# Reshaping a nanobody against an Hpt domain-containing protein

The target was an Hpt domain-containing protein from Sunxiuqinia elliptica, possibly just one domain of it: MSNKKNITSYSLKTVRAFAQDDEQSLRLILQSFVSSSQENLQRLKHDLKEGDSDELAELAHKMLAMFRQLEADEIVQLLKQLEEKNTPFEQREARAQQVIPLIEQLLQEIKTSYQLH

The starting binder was a 124-residue nanobody: QVQLVESGGGLVQAGGSLRLSCAASRRLSVNNYLAWFRQAPGKEREFVAKISSTGDSTTYGDSVKGRFTISRDNAEYLVYLQMDSLKPEDTAVYYCAALLIPPNRGIREVEFYWGQGTQVTVSS

Folding the sequences together gives this model.
């Protein structure tokens, strides 16, 4: 059995448990997640550009809650590193540059799979 | 932020009953789901029951249907799980959970909250 290679790994198990096979509920939850994550991604890019170290860490902390529920382990680990205020900003900047395309890829996959905006 | 605190767990004989409570630290937003999940040792977390924000819609996991009843008291920010006809296989840590979906105005985050859990042990 070959190993499946996933660049942006995630699971909808928790979201589906709340939706309980109600397609309308599932789409509502996913659309809300996509919309809030797109906004948070723009805020992340802004904080990175402005060098706002504390704001960057607080935003990363905020984003962690939902990505943990999606079991997006690679994104979660990078956000945890970005959240660490005692780490020099340059190191957190490097982690932000790594995590942004992963989040964009995950959001695009969800949007395509569920025909969201 | 919302804190969810479960209570009412304990040791009970098979065939007995327990009532779990979950208190939310503040009023929840209009669009929310409140649910109970459970996790037995060595098993994955399992859906038990959920209730809509108005209380009009309830859903149960197959293993508890007919034995468990979920209800809510929005004035007191409480959710209950009445567990009747308990079996040893109901032994687990029971978690209260909330999913908050923000309204259309402004951009706000979808939020998941989990309680710390309450142990239910059903002896044979």
């Amino acid at each position: 059995m070959s190993n499946k290679k996933n660049i942006t790994s995630y699971s909808l198990k928790t979201v589906r448990a709340f939706a309980q096979d109600d397609e309308q509920s599932l789409r509502l939850i996913l659309q809300s997640f996509v919309s809030s994550s797109q906004e948070n991604l723009q805020r992340l890019k802004h904080d990175l550009k402005e060098g706002d170290s504390d704001e960057l860490a607080e935003l990363a902390h905020k984003m962690l809650a939902m990505f943990r529920q999606l079991e997006a382990d690679e994104i979660v680990q990078l956000l945890k590193q970005l959240e660490e205020k005692n780490t020099p900003f340059e190191q957190r900047e490097a982690r932000a540059q790594q995590v942004i395309p992963l989040i964009e890829q995950l959001l695009q996959e969800i949007k395509t799979s569920y025909q969201l905006h | 932020q919302v804190q969810l605190v479960e209570s009412g767990g304990g040791l009970v004989q098979a065939g007995g009953s327990l009532r779990l409570s979950c208190a939310a630290s503040r009023r929840l937003s209009v669009n929310n789901y409140l649910a109970w999940f459970r996790q037995a040792p060595g098993k994955e977390r399992e859906f038990v029951a959920k209730i809509s924000s108005t209380g009009d819609s309830t859903t149960y996991g197959d293993s508890v249907k007919g034995r468990f009843t979920i209800s809510r008291d929005n004035a007191e920010y409480l959710v209950y799980l009445q567990m009747d006809s308990l079996k040893p296989e109901d032994t687990a840590v029971y978690y209260c959970a909330a999913l908050l979906i923000p309204p259309n105005r402004g951009i706000r985050e979808v939020e998941f909250y989990w309680g710390q859990g309450t142990q239910v042990t059903v002896s044979s």

The site was mostly helical, with hydrophobic target residues Phe18, Ile29 and Met66 among polar ones such as Gln20, Ser25 and Lys62. The nanobody met it with its three binding loops (CDR1 to CDR3) and part of its framework. Numbering is sequential along each chain, without an antibody scheme.

All structures and outcomes here were computed, and none was measured. Each step made substitutions in the reference, the best binder so far.

## Step 1: leucine 28 to isoleucine, asparagine 31 to leucine

Neither CDR1 residue touched the target steadily. Predicted affinity stayed about the same, and the reference was kept. The replacements made no steady contact either, which probably explains the indifference.

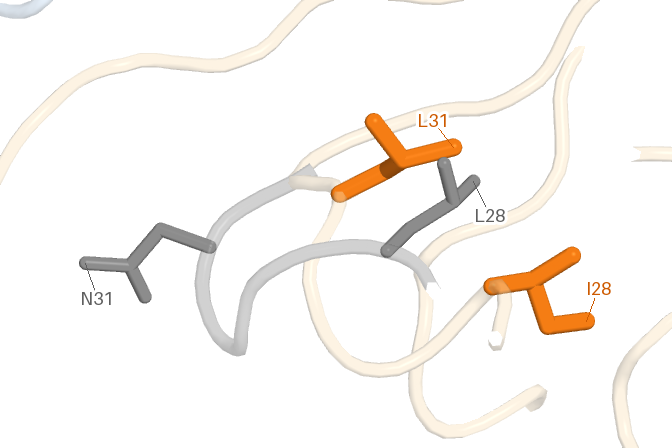
Binder positions 28 and 31 (old side chains gray and overlaid on the new pose, new ones orange), with no target residue near enough to appear in blue. The close-ups each come from a single predicted structure, whose polar contacts are dashed; the text counts only contacts that most of the models share.

## Step 2: serine 29 to aspartate, tyrosine 33 to isoleucine

In CDR1, Ser29 had no steady partner, while Tyr33 lay against target Phe18 and hydrogen-bonded to Ser25. The modelled interaction got stronger, and this became the reference. Ile33 kept the Phe18 contact without the hydrogen bond, and Asp29 made no lasting contact. A compact hydrophobic side chain may suit Phe18, though either substitution could have contributed.

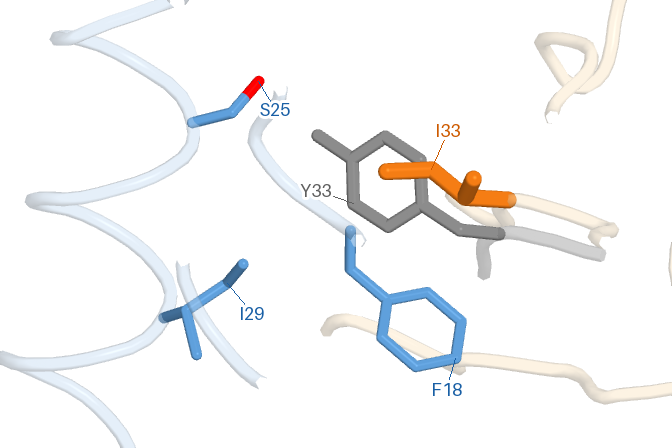
Tyrosine 33 to isoleucine, with target Phe18, Ser25 and Ile29.

## Step 3: valine 30 to glycine, serine 52 to lysine, proline 103 to arginine, glutamate 111 to tyrosine

These residues, spread over all three loops, lacked steady target contacts. The variant came out ahead in the prediction, and all four substitutions were carried forward. Only Lys52, in CDR2, found partners: a salt bridge with target Asp22 and a hydrogen bond to Ser25. Binder Ile107 also settled against target Ser36 and Glu39. Lysine's reach and positive charge offer a plausible explanation, but it was not tested alone.

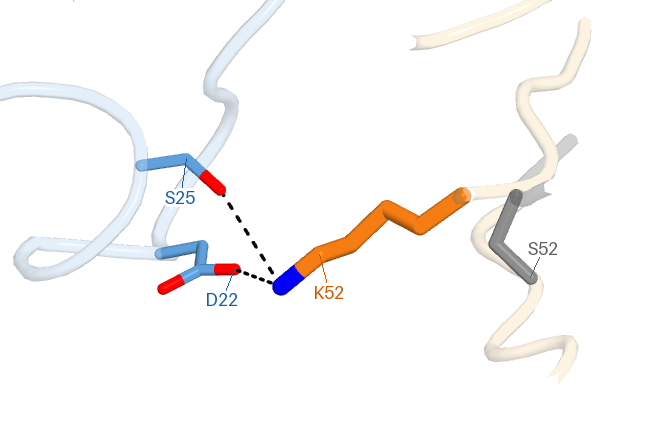
Serine 52 to lysine, with target Asp22 and Ser25.

## Step 4: alanine 98 to leucine, leucine 99 to tryptophan, arginine 108 to asparagine, glutamate 109 to phenylalanine

In CDR3, Ala98 grazed target Phe18, Leu99 rested on Phe18 and Ile29, and Arg108 brushed Ser32 and Ser36. Glu109 bonded to target Asn40 and Lys62. Predicted affinity decreased sharply, leaving the reference in place. No reliable binding arrangement emerged. Crowding near Phe18 and removal of the charge facing Lys62 are possible causes.

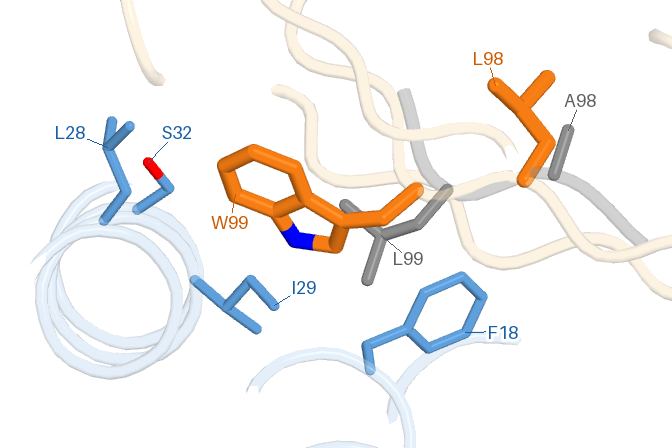
Leucine 99 to tryptophan and alanine 98 to leucine, with target Phe18 and Ile29.

## Step 5: isoleucine 33 to asparagine, valine 110 to proline

Ile33 touched target Phe18, and Val110 in CDR3 nestled against target Ser32, Phe33 and Met66. This pair was predicted to bind much more weakly and was dropped. Asn33 still reached Phe18, but Pro110 lost Met66, and binder Lys52 lost its bond to Ser25. Both a polar amide beside an aromatic ring and proline's constrained backbone may have been costly.

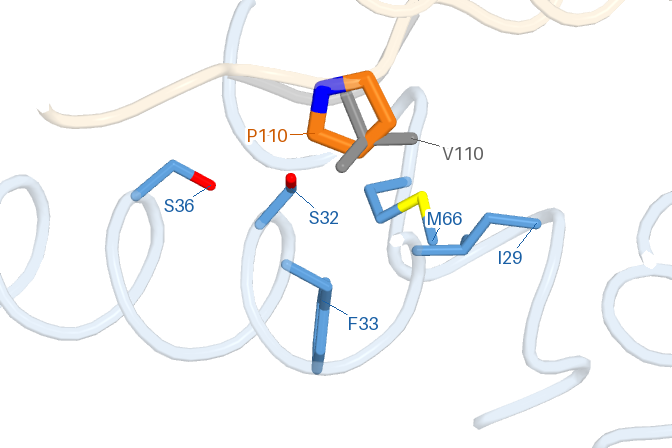
Valine 110 to proline, with target Ser32, Phe33 and Met66.

## Step 6: asparagine 104 to arginine, arginine 105 to glycine

Neither CDR3 residue engaged the target consistently. The variant was superior by the score and became the reference. Neither replacement made steady contact, so the contacts do not explain the gain. Glycine might have eased the loop's turn.

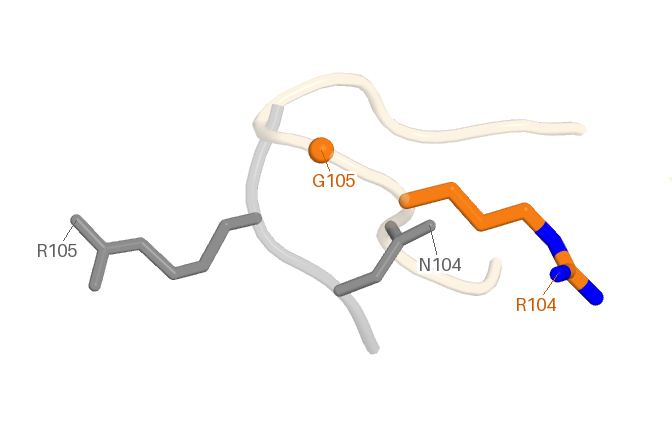
Asparagine 104 to arginine and arginine 105 to glycine, with the old binder overlaid and no target residue close enough to draw.

## Step 7: asparagine 31 to leucine, valine 110 to proline

Asn31 now skimmed target Leu28, while Val110 retained its earlier partners. The design fell far behind in the prediction and was discarded. Leu31 had no steady contact and Pro110 kept valine's partners, but the bond from Lys52 to target Ser25 disappeared again. Since Leu31 had been tolerated in step 1, proline was the likelier cause.

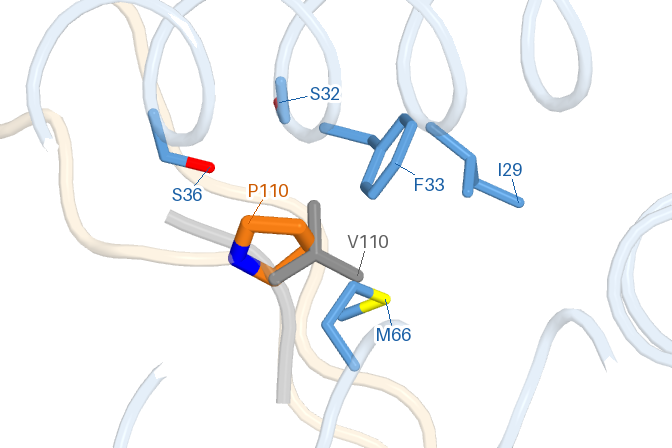
Valine 110 to proline, beside target Ser32, Phe33 and Met66.

## Step 8: threonine 59 to tyrosine, leucine 99 to methionine, glutamate 109 to leucine, valine 110 to methionine

Thr59 in CDR2 touched target Gln20, Glu109 paired with Lys62, and Leu99 and Val110 covered the target's hydrophobic patch. The modelled interaction got far weaker, so the reference stood. The binder could not be placed with confidence. Leucine cannot form a salt bridge, and the longer side chains may have fitted poorly.

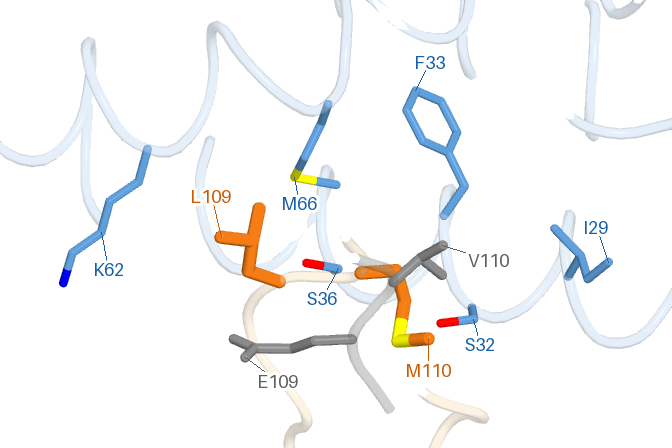
Valine 110 to methionine and glutamate 109 to leucine, with target Phe33, Lys62 and Met66.

## Step 9: leucine 99 to tryptophan, phenylalanine 112 to valine

Leu99 met target Phe18 and Ile29, while Phe112, also in CDR3, spanned Thr14, Phe18, Met66 and Gln69. Predicted affinity decreased steeply, and neither substitution was kept. Trp99 additionally reached target Val15 and Met66, but Val112 lost Thr14 and Met66, and binder Val110 left target Phe33. Moving bulk between positions apparently failed to reproduce the original fit.

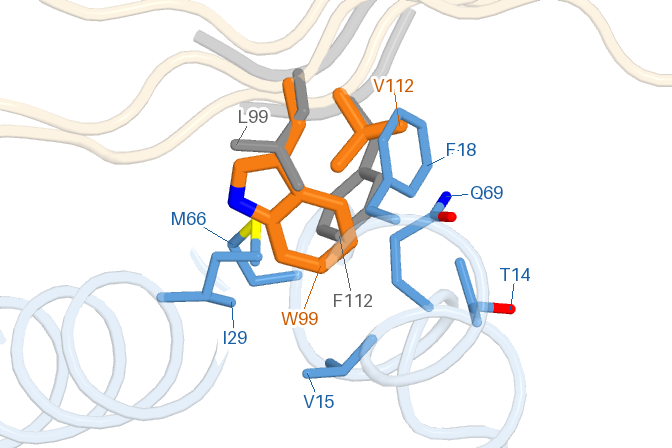
Phenylalanine 112 to valine and leucine 99 to tryptophan, with target Val15, Phe18 and Met66.

## Step 10: isoleucine 33 to leucine, leucine 99 to threonine, arginine 108 to tyrosine, valine 110 to methionine

Ile33, Leu99 and Val110 sat on the target's hydrophobic patch, and Arg108 leaned on its Ser32. Markedly inferior by the score, this variant was set aside. Leu33 only grazed the target, Thr99 lost Ile29, and Met110 traded Ser32 and Met66 for Ile29. Tyr108 gained a backbone hydrogen bond to Ser36, but Lys52 lost both Asp22 and Ser25. Altered packing may have disturbed distant polar contacts.

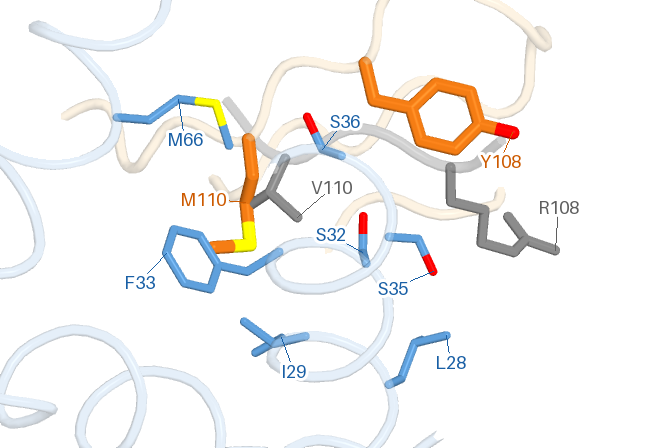
Valine 110 to methionine and arginine 108 to tyrosine, with target Ile29, Phe33 and Ser36.

## Step 11: isoleucine 33 to tyrosine, arginine 108 to threonine

Ile33 lay on target Phe18, and Arg108 on Ser32. The modelled interaction got much weaker, and the reference remained. Tyr33 recovered its hydrogen bond to target Ser25, and Thr108 made a backbone one to Ser36. However, binder Val110 lost target Phe33 and Met66, suggesting that the new bonds did not repay the lost packing.

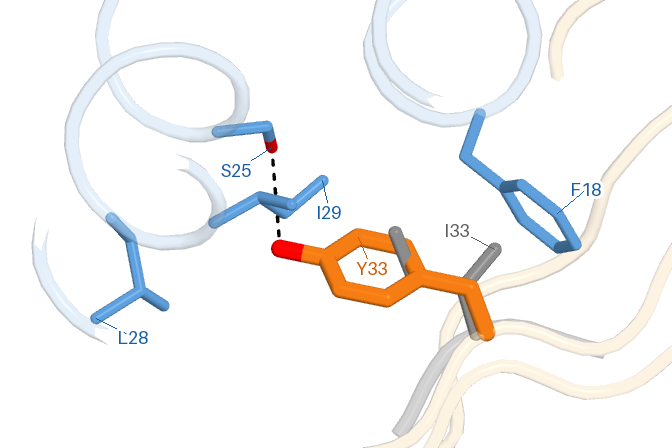
Isoleucine 33 to tyrosine, with target Phe18, Ser25 and Ile29.

## Step 12: glutamate 109 to tryptophan, valine 110 to tyrosine

Glu109 held the salt bridge to target Lys62, and Val110 lay by Phe33 and Met66. The variant was predicted to bind far more weakly and was not retained. No dependable complex was found. The aromatic rings removed a charge and probably overfilled the space.

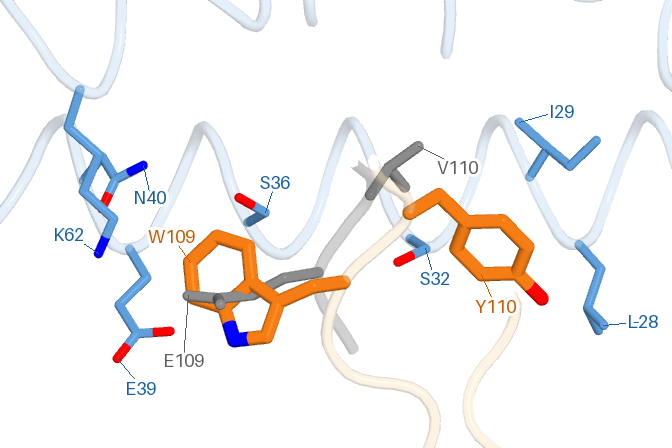
Valine 110 to tyrosine and glutamate 109 to tryptophan, with target Ser32, Ser36 and Lys62.

## Step 13: isoleucine 33 to tyrosine, alanine 35 to glycine, threonine 59 to serine, tyrosine 111 to threonine

Ile33 and Ala35 in CDR1 touched target Phe18, Thr59 met Gln20, and Tyr111 brushed Lys62. Predicted affinity decreased greatly, leaving the reference unchanged. Tyr33 stayed on Phe18, but Gly35 hardly reached it, and Ser59 and Thr111 had no steady partners. Binder Phe47 and Lys50 also lost target Gln20. Trimming small side chains may have loosened this edge.

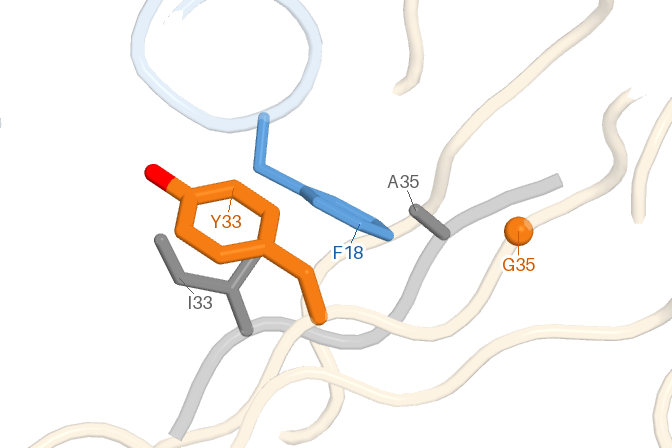
Isoleucine 33 to tyrosine and alanine 35 to glycine, with target Phe18.

## Step 14: asparagine 31 to glutamate, leucine 99 to proline, arginine 108 to methionine, valine 110 to alanine

Asn31 skimmed target Leu28, Arg108 touched Ser32, and Leu99 and Val110 covered the hydrophobic patch. This combination came out far behind in the prediction and was dropped. The binder shifted, with Glu31 and Pro99 keeping the old partners and Met108 moving to target Ser36. Ala110 only grazed Ala65 and Met66, and the salt bridge to Lys62 broke. Alanine was perhaps too small to anchor the loop.

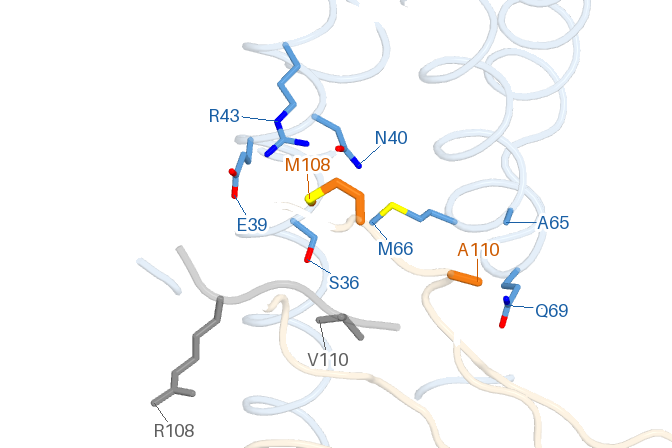
Valine 110 to alanine and arginine 108 to methionine, with the old binder overlaid, near target Ser36, Ala65 and Met66.

## Step 15: asparagine 31 to aspartate, phenylalanine 112 to tyrosine

Asn31 lightly touched target Leu28, and Phe112 stretched from Thr14 to Gln69. The modelled interaction got substantially weaker, so the reference held. Asp31 had no steady contact, Tyr112 lost Thr14, Val110 lost target Phe33, and Lys52 lost Ser25. The added hydroxyl may have fitted badly, although aspartate's charge could also have mattered.

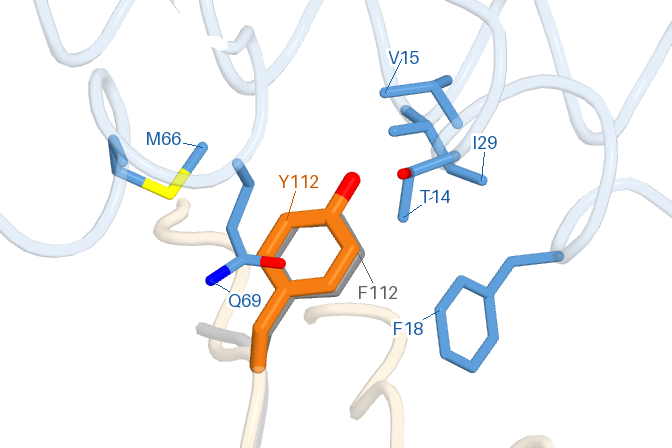
Phenylalanine 112 to tyrosine, with target Thr14, Phe18, Met66 and Gln69.

## The resulting design

The best design came from step 6 and included the substitutions of steps 2 and 3. Its interface was modelled with confidence, and it was predicted to bind far more tightly than the starting nanobody.

Its sequence was: QVQLVESGGGLVQAGGSLRLSCAASRRLDGNNILAWFRQAPGKEREFVAKIKSTGDSTTYGDSVKGRFTISRDNAEYLVYLQMDSLKPEDTAVYYCAALLIPRRGGIREVYFYWGQGTQVTVSS

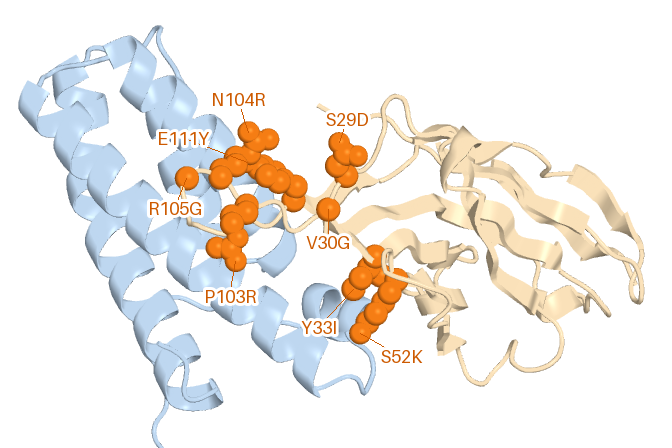
The final complex, with the target pale blue, the binder pale orange and the substituted side chains as orange spheres.

## What this target wants from a binder

The predictions favored close hydrophobic packing around target Phe18, supplied by binder Ile33, Ala35, Phe37, Leu99, Phe112 and Trp114. Leu99 and Ile101 covered target Ile29, while the small, branched Val110 fitted against target Phe33 and Met66.

Around this core, they favored complementary charges: binder Lys52 facing Asp22, Glu109 facing Lys62, and Glu44 facing Lys13. Binder Lys50 bonded to the target backbone at Phe18 and Ala19, and Thr59 supported Gln20.

The predictions argued against resizing binder positions 99, 110 and 112, placing proline at 110, or removing the charge at 109. Substitutions always came in groups, so these individual preferences remain inferences. Every predicted gain came mostly or partly from changing positions without steady contacts, while the CDR3 core stayed intact.